The target was a bacterial PH domain-containing protein, possibly a single domain of it: MSKQSRFLCIGGFLNGSAVKDQGDSFICVENGKQVSYHKKEIFHQDSWHQDYYVCETTTEQQARNWVYDIRTD

The starting binder was an antibody Fv: VH: EVQLVESGAEVKKPGSSVKVSCKASGYTFRKYNIHWVRQAPGQGLEWMGGIIPIFGTTYYAQKFQGRVTITADESTSTAYMELSSLRSEDTAVYYCARSKIWEFTEMGVWGQGTTVTVSS VL: QSALTQPASVSGSLGQSVTISCTGTSSDPLFEDYFSWYQQHPGKAPNLMIYEDKRASGVSNRFSGSKSGNTASLTISGLQAEDEADYYCSSEAAPFTLVFGGGTKLTVL

Structure prediction before any mutation:
């Protein structure tokens, strides 16, 4: 079906940014510090889910909470 | 409905500071970006920076880095923009505007604008 | 600091179509090349017309946006007198960094 072209970043200094597909993971450098982001599938309700880039320091539970907080009205 | 209401017009002297407020209503304040955009007389729109209240993260256009401070108070649903070391070229209308976090350029709600006049 | 180039002015006759261009530089490899368009009448705040390829709520279907490479286009069909205004494009130039084009004055003849 349609491919996802925009991926929200969760945690780190890209928290809240939407990025293009970077494959399974990518490294972001800010202030000389490397931080990795890893593509994770996160479900929101039964009817939909998306892939996100989750910072290496963000737990899966934190990422699920993040998605529910941001995308639920 | 969804509204952004800005503080009243200001007349300032060069070298002073101005702090404009932007009170939000009709939506969950902390879940949206607030941007600050100014427009000098007869000129185009100029993005100054913004804030994402839920994350407490601020962003500044390079031109204004060091002179602008953007804050938010979630308890009053109010964003603030403070511009210091004012010059005559800072005379402008200052707008606040709201966007969704994941649609940074989608500023669908604007304040009415605050006129700031800087004169000696 | 505007990295987006728009023509200073365009004109068209009532009922005709016009296209306003907005050309940017290459985007950051991490970010989408999405443009938004704003209409501004004298003395009023800007009004969002287009974001990405979508019309903002309440905006007439006479307004449409498209993009090819680093050039976005706003097309207004069936020109009406009230379309006479300034039009600004914007895009995300870098992480959490927004820029506007210089603006285009549309005159309806």
């Amino acid at each position: 079906m349609s491919k996802q072209s925009r991926f929200l970043c969760i945690g780190g200094f890209l928290n809240g940014s939407a990025v293009k597909d970077q494959g399974d993971s990518f490294i972001c450098v800010e202030n000389g510090k490397q931080v990795s982001y890893h593509k994770k599938e996160i479900f929101h309700q039964d009817s939909w889910h998306q892939d996100y880039y989750v910072c290496e320091t963000t737990t899966e539970q934190q990422a699920r909470n993040w998605v529910y907080d941001i995308r639920t009205d | 409905e969804v509204q952004l209401v800005e503080s009243g017009a200001e007349v300032k002297k060069p070298g002073s500071s101005v702090k404009v407020s932007c009170k939000a209503s009709g939506y969950t304040f902390r879940k949206y970006n607030i941007h600050w955009v100014r427009q000098a007389p007869g000129q185009g729109l100029e993005w100054m920076g913004g804030i994402i209240p839920i994350f407490g993260t601020t962003y500044y256009a390079q031109k204004f880095q060091g002179r602008v401070t953007i804050t938010a108070d979630e308890s009053t649903s109010t964003a603030y923009m403070e511009l210091s070391s004012l010059r005559s070229e800072d005379t402008a209308v200052y707008y606040c505007a709201r966007s969704k976090i994941w649609e940074f350029t989608e500023m669908g709600v604007w304040g009415q604008g605050t006129t700031v006049t800087v004169s000696s | 600091q505007s990295a987006l180039t728009q023509p200073a002015s365009v004109s068209g006759s009532l009922g005709q179509s016009v296209t306003i261009s907005c050309t940017g530089t290459s985007s950051d490899p991490l970010f989408e090349d999405y443009f938004s368009w704003y209409q501004q009448h004298p003395g009023k705040a800007p009004n969002l017309m287009i974001y990405e390829d979508k019309r903002a709520s309440g905006v007439s279907n006479r307004f449409s946006g498209s993009k090819s490479g680093n050039t976005a286009s706003l097309t207004i069909s069936g020109l009406q007198a009230e379309d006479e205004a300034d039009y600004y494009c914007s895009s995300e130039a870098a992480p959490f960094t927004l820029v506007f084009g210089g603006g285009t004055k549309l005159t309806v003849l």

Numbering is sequential along each chain shown. Binder residues are marked HC (heavy chain) or LC (light chain), and unmarked residues belong to the target. All structures and outcomes came from a prediction model, and real binding may differ.

The site combined nonpolar patches with exposed charges. In the starting complex, the HC loops met the target's helical W66, D69 and I70 and reached R6, L8, N15 and G16. The LC loops lay along the stretch from L14 to Q22 and also touched F26 and R6. Each mutant was compared with the parent sequence, meaning the best design up to that point.

## Mutant 1

In HC G108D/LC Y34L, the original glycine had no stable target contact, and the tyrosine lay against R6. The mutant came out ahead in the prediction and became the parent sequence. The leucine still met R6, while the aspartate made no lasting contact. Elsewhere, HC K31 gained salt bridges to D69 and D73, and LC E52 lost its bridge to R6. The benefit may have been indirect and could not be assigned to either replacement.

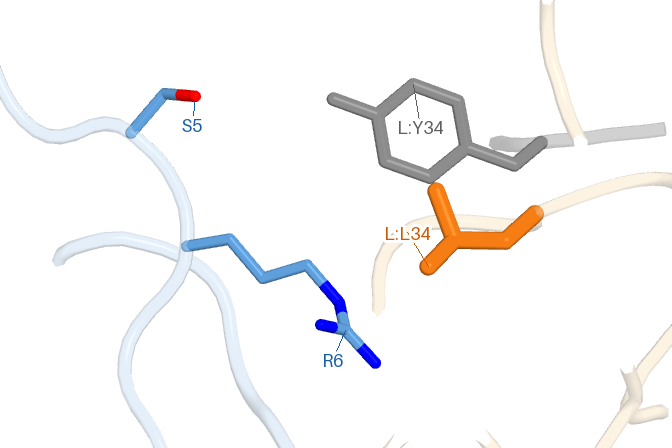
LC Y34L beside S5 and R6, with the old side chain gray, the new one orange and target residues blue. These views use one predicted model apiece and draw its polar contacts as dashes; some don't hold up in repeat predictions, and the text doesn't count them.

## Mutant 2

LC F96Y added a hydroxyl to a ring that rested on L14, N15, G16 and S17. This was predicted to impair binding, and the parent sequence stood. The tyrosine hydrogen-bonded to the N15 backbone but gave up the ring's packing. Accommodating the hydroxyl probably cost more than the bond returned.

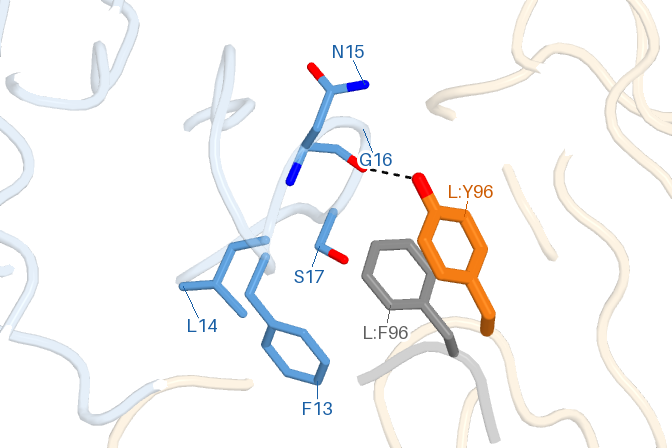
LC F96Y beside target residues F13 to S17.

## Mutant 3

LC L30F/Y51S/F96G replaced a leucine lying against V19, Q22 and F26, a tyrosine grazing R6, and the ring covering L14 to S17. The combination fell behind in the prediction and was dropped. LC F30 additionally reached L14, but the serine lost R6 and the glycine only brushed S17. Removing the side chain at LC 96 was a plausible cost, though it was not isolated.

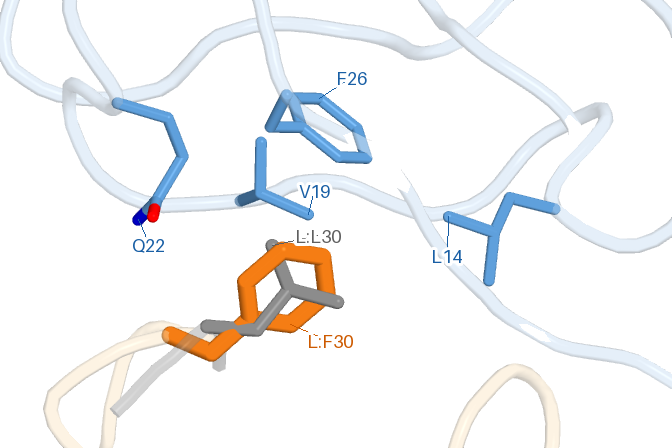
LC L30F among L14, V19, Q22 and F26.

## Mutant 4

HC E103Q neutralized a CDR-H3 glutamate that formed a salt bridge with R6. Predicted binding suffered, so the glutamate stayed. Glutamine held no stable contact with the target. Because the two side chains are nearly the same size, the missing charge was the likely cause.

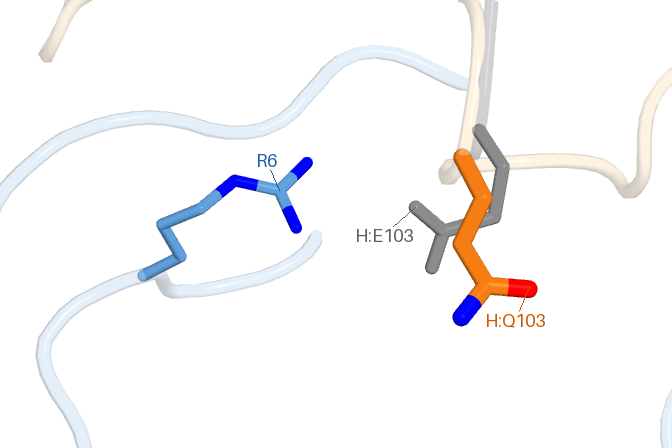
HC E103Q near R6.

## Mutant 5

In HC K31H/F55L/LC L30F, the old lysine paired with D69 and D73, the phenylalanine touched N15, W66 and I70, and the leucine met V19, Q22 and F26. The prediction placed this mutant behind the parent sequence. Histidine offered a hydrogen bond to D73 in place of the salt bridges, HC L55 retained only N15, and LC F30 again reached L14. HC W102 also lost its hydrogen bonds to R6 and C9, leaving several possible causes.

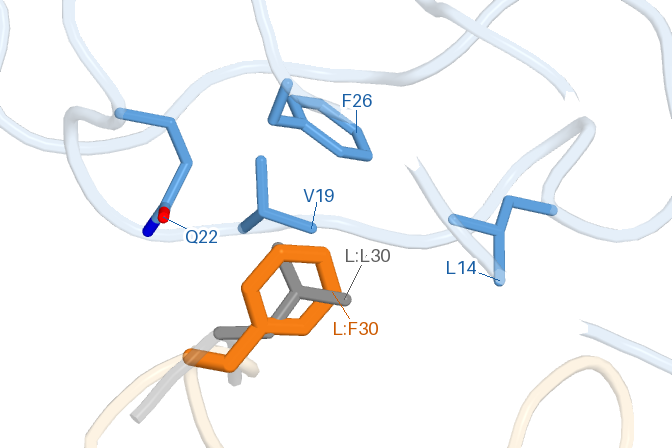
LC L30F with L14, V19, Q22 and F26.

## Mutant 6

HC R30N/F55L removed an arginine paired with D69 and the ring that met N15, W66 and I70. The pair was predicted to impair binding and was not kept. Asparagine made no lasting contact, leucine touched only W66, and the neighboring HC K31 lost its salt bridges. A looser fit along the target's helix may have been responsible.

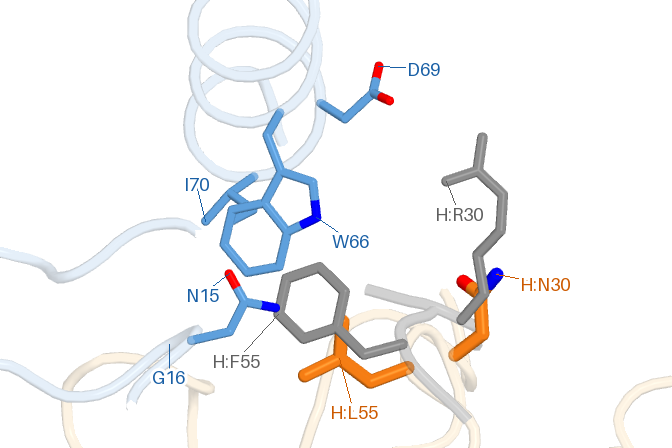
HC R30N/F55L with N15, G16, W66, D69 and I70.

## Mutant 7

HC I101L/LC L30W changed an isoleucine touching I70 and the leucine seated on V19, Q22 and F26. It came out behind in the prediction, leaving the parent sequence in place. HC L101 still touched I70, but the tryptophan traded V19 and F26 for L14 and C28. It may have been too bulky for the leucine's seat, although HC I54 and HC F55 also lost contact with I70.

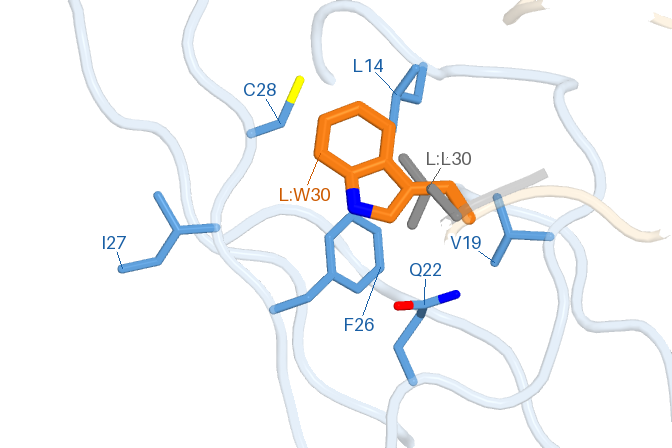
LC L30W amid L14, V19, Q22, F26 and C28.

## Mutant 8

LC F31V shrank a side chain that only skimmed S17, A18 and K20. The replacement was predicted to improve binding and was carried forward. Valine stayed lightly in touch with A18 and K20, while LC E32 reached R6 and HC I101 reached G16. HC K31 gained a hydrogen bond to the T72 backbone, though both it and HC R30 lost their bridges to D69. Removing a little-used ring perhaps let the loops settle differently.

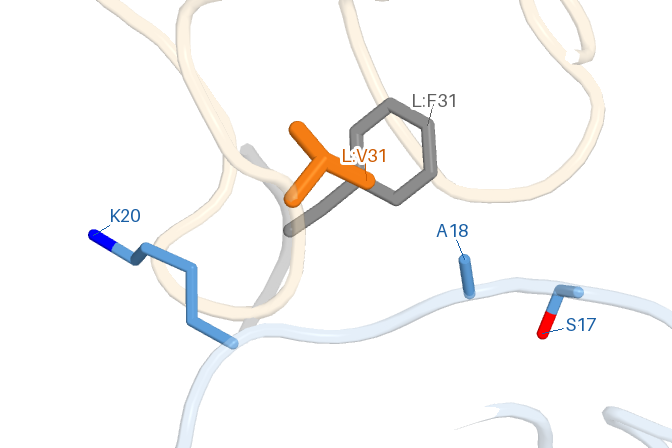
LC F31V near S17, A18 and K20.

## Mutant 9

LC E32Y/F96L replaced a glutamate lying against R6 and K20 and the ring over L14, G16 and S17. Predicted binding was essentially unchanged, and the parent sequence was retained. Tyrosine kept the glutamate's partners and added a hydrogen bond to S5, while leucine held L14 and S17. A smaller nonpolar residue seemed acceptable at LC 96, unless opposing effects had cancelled.

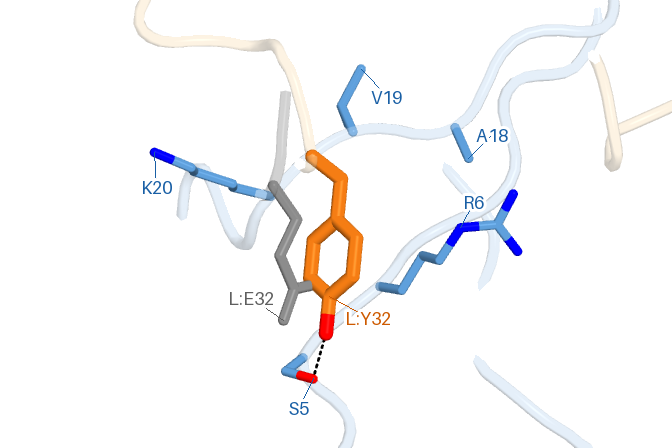
LC E32Y with S5, R6, A18, V19 and K20.

## Mutant 10

LC D33N neutralized an aspartate with no stable target contact. The mutant came out about level in the prediction and was not adopted. Asparagine was equally unengaged, suggesting that this charge mattered little here.

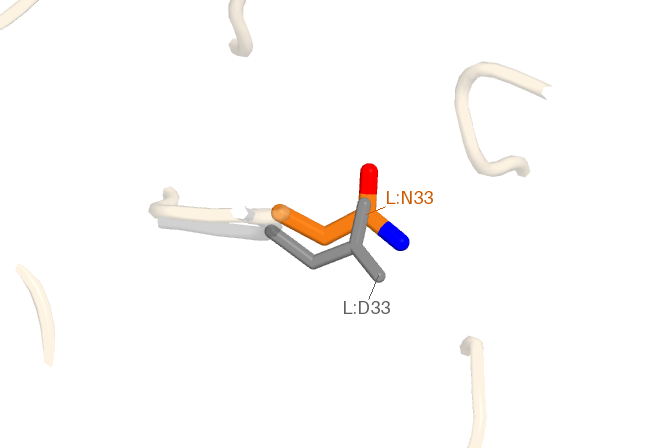
LC D33N, with no target residue close enough to be drawn.

## Mutant 11

In HC Y32K/LC L30Q/Y51Q, the original HC tyrosine grazed D73, the leucine rested on V19, Q22 and F26, and the LC tyrosine grazed R6. This mutant fell far behind in the prediction and was discarded. The tyrosines' light contacts vanished, and LC Q30 kept only the backbone hydrogen bond with K20. A polar amide probably suited the V19 and F26 patch poorly, though the other replacements may have contributed.

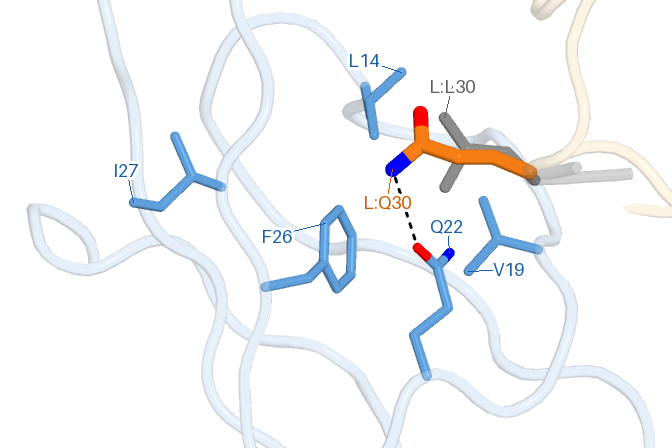
LC L30Q facing L14, V19, Q22, F26 and I27.

## Mutant 12

HC I54W/LC F96S altered an isoleucine touching I70 and the ring spanning L14, G16 and S17. Together they were predicted to impair binding, and neither was kept. Tryptophan extended to D69, while serine exchanged the ring's packing for a hydrogen bond to S17. As with tyrosine at LC 96, a polar bond appeared to be a poor substitute for nonpolar contact.

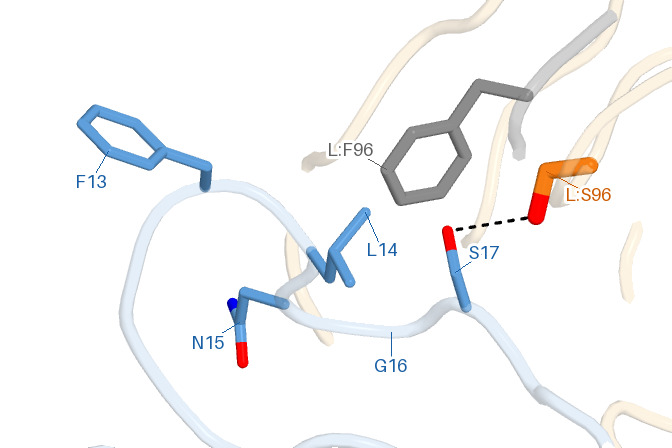
LC F96S beside target residues F13 to S17.

## Mutant 13

HC F55L/W102E/LC F96L removed three aromatic side chains. HC F55 had touched N15, W66 and I70; HC W102 had met L8, I70 and R71; and LC F96 had covered L14, G16 and S17. The prediction put the mutant ahead, and it became the parent sequence.

The glutamate formed a salt bridge with R71 while preserving the L8 contact and a backbone hydrogen bond to R6. HC L55 kept the ring's partners, LC L96 held only S17, and HC T57 gained a hydrogen bond to the N15 backbone. Charge pairing with R71 was a plausible source of the gain, but no replacement was tested alone.

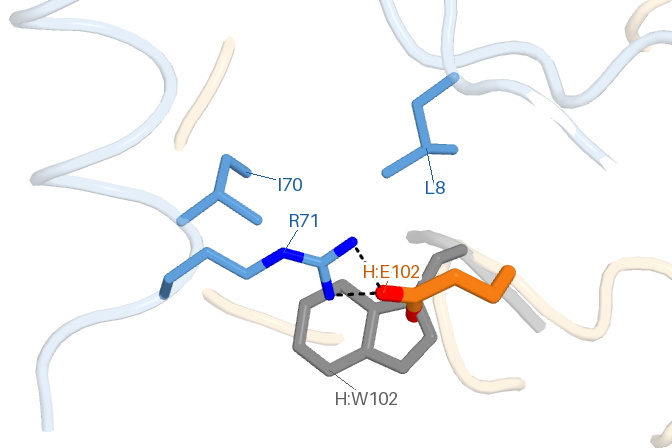
HC W102E with L8, I70 and R71.

## Mutant 14

HC E102Q/LC E32D changed glutamates that formed salt bridges with R71 and R6, respectively. Binding was predicted to weaken, so both glutamates remained. The aspartate preserved its predecessor's contacts, whereas glutamine kept R6 and L8 but lost the bridge to R71. That difference pointed to the charge at HC 102, without excluding a cost from the shorter LC side chain.

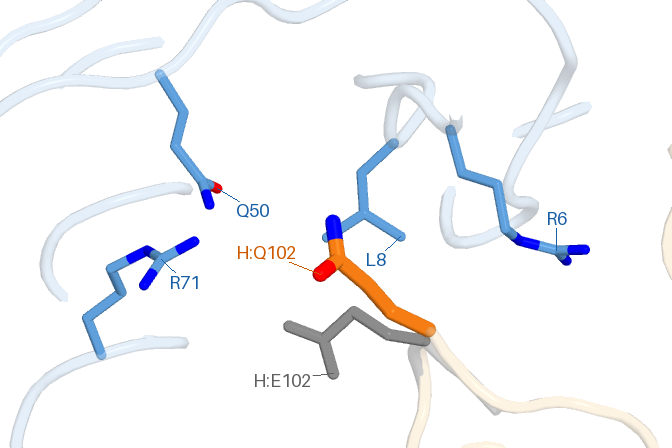
HC E102Q with R6, L8, Q50 and R71.

## Mutant 15

In HC I52S/L55F/LC E32Y, the outgoing isoleucine touched G16, the leucine met N15, W66 and I70, and the glutamate engaged R6 and K20. The set was predicted to impair binding severely and was dropped. Neither serine nor tyrosine held a stable contact, the restored phenylalanine missed W66, and HC T57 lost its hydrogen bonds to N15. Losses in both chains probably added up.

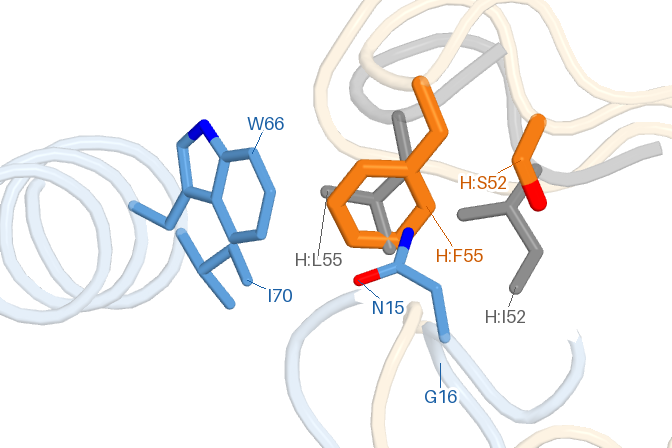
HC I52S/L55F with N15, G16, W66 and I70.

## Mutant 16

HC L55D/E103D replaced the leucine against N15, W66 and I70 and shortened the glutamate paired with R6. The mutant trailed the parent sequence in the prediction. HC D103 kept the salt bridge, while HC D55 hydrogen-bonded to N15 and W66 but lost the leucine's packing. Placing a charge beside W66 and I70 was the likelier penalty.

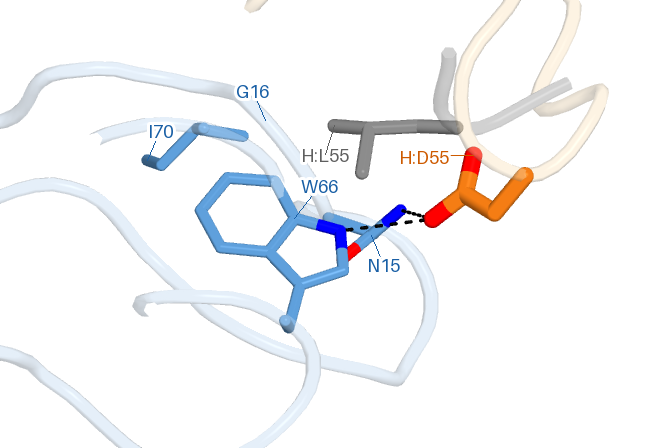
HC L55D with N15, G16, W66 and I70.

## The resulting design

Mutant 13 was the best overall, far ahead of the start in the prediction and with a confidently modelled interface. It carried HC F55L/W102E/G108D and LC F31V/Y34L/F96L.

Its sequence was: VH: EVQLVESGAEVKKPGSSVKVSCKASGYTFRKYNIHWVRQAPGQGLEWMGGIIPILGTTYYAQKFQGRVTITADESTSTAYMELSSLRSEDTAVYYCARSKIEEFTEMDVWGQGTTVTVSS VL: QSALTQPASVSGSLGQSVTISCTGTSSDPLVEDLFSWYQQHPGKAPNLMIYEDKRASGVSNRFSGSKSGNTASLTISGLQAEDEADYYCSSEAAPLTLVFGGGTKLTVL

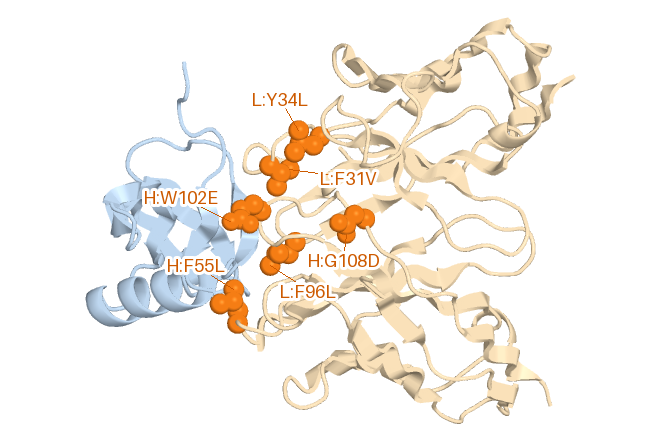
The whole final complex, with the target pale blue, the binder pale orange and side chains that differ from the start as orange spheres.

The predictions favored acidic side chains facing the target's arginines: HC E103 and LC E32 at R6, and HC E102 at R71. The evidence was cleanest for HC E103, whose charge was removed on its own. HC K31 supplied a complementary positive charge at D73, and HC T57 hydrogen-bonded to N15.

Elsewhere they favored moderately sized nonpolar residues: LC L30 on V19 and F26, HC I52 on G16, and HC I54 and HC L55 against the helix around I70. LC 96 accepted phenylalanine or leucine, and the peripheral LC 31 did better with valine than with phenylalanine. Although mostly drawn from combined replacements, the predictions argued against neutralizing HC 102 or HC 103, enlarging LC 30, or putting polar groups at LC 30, LC 96 or HC 55, even where these made new hydrogen bonds.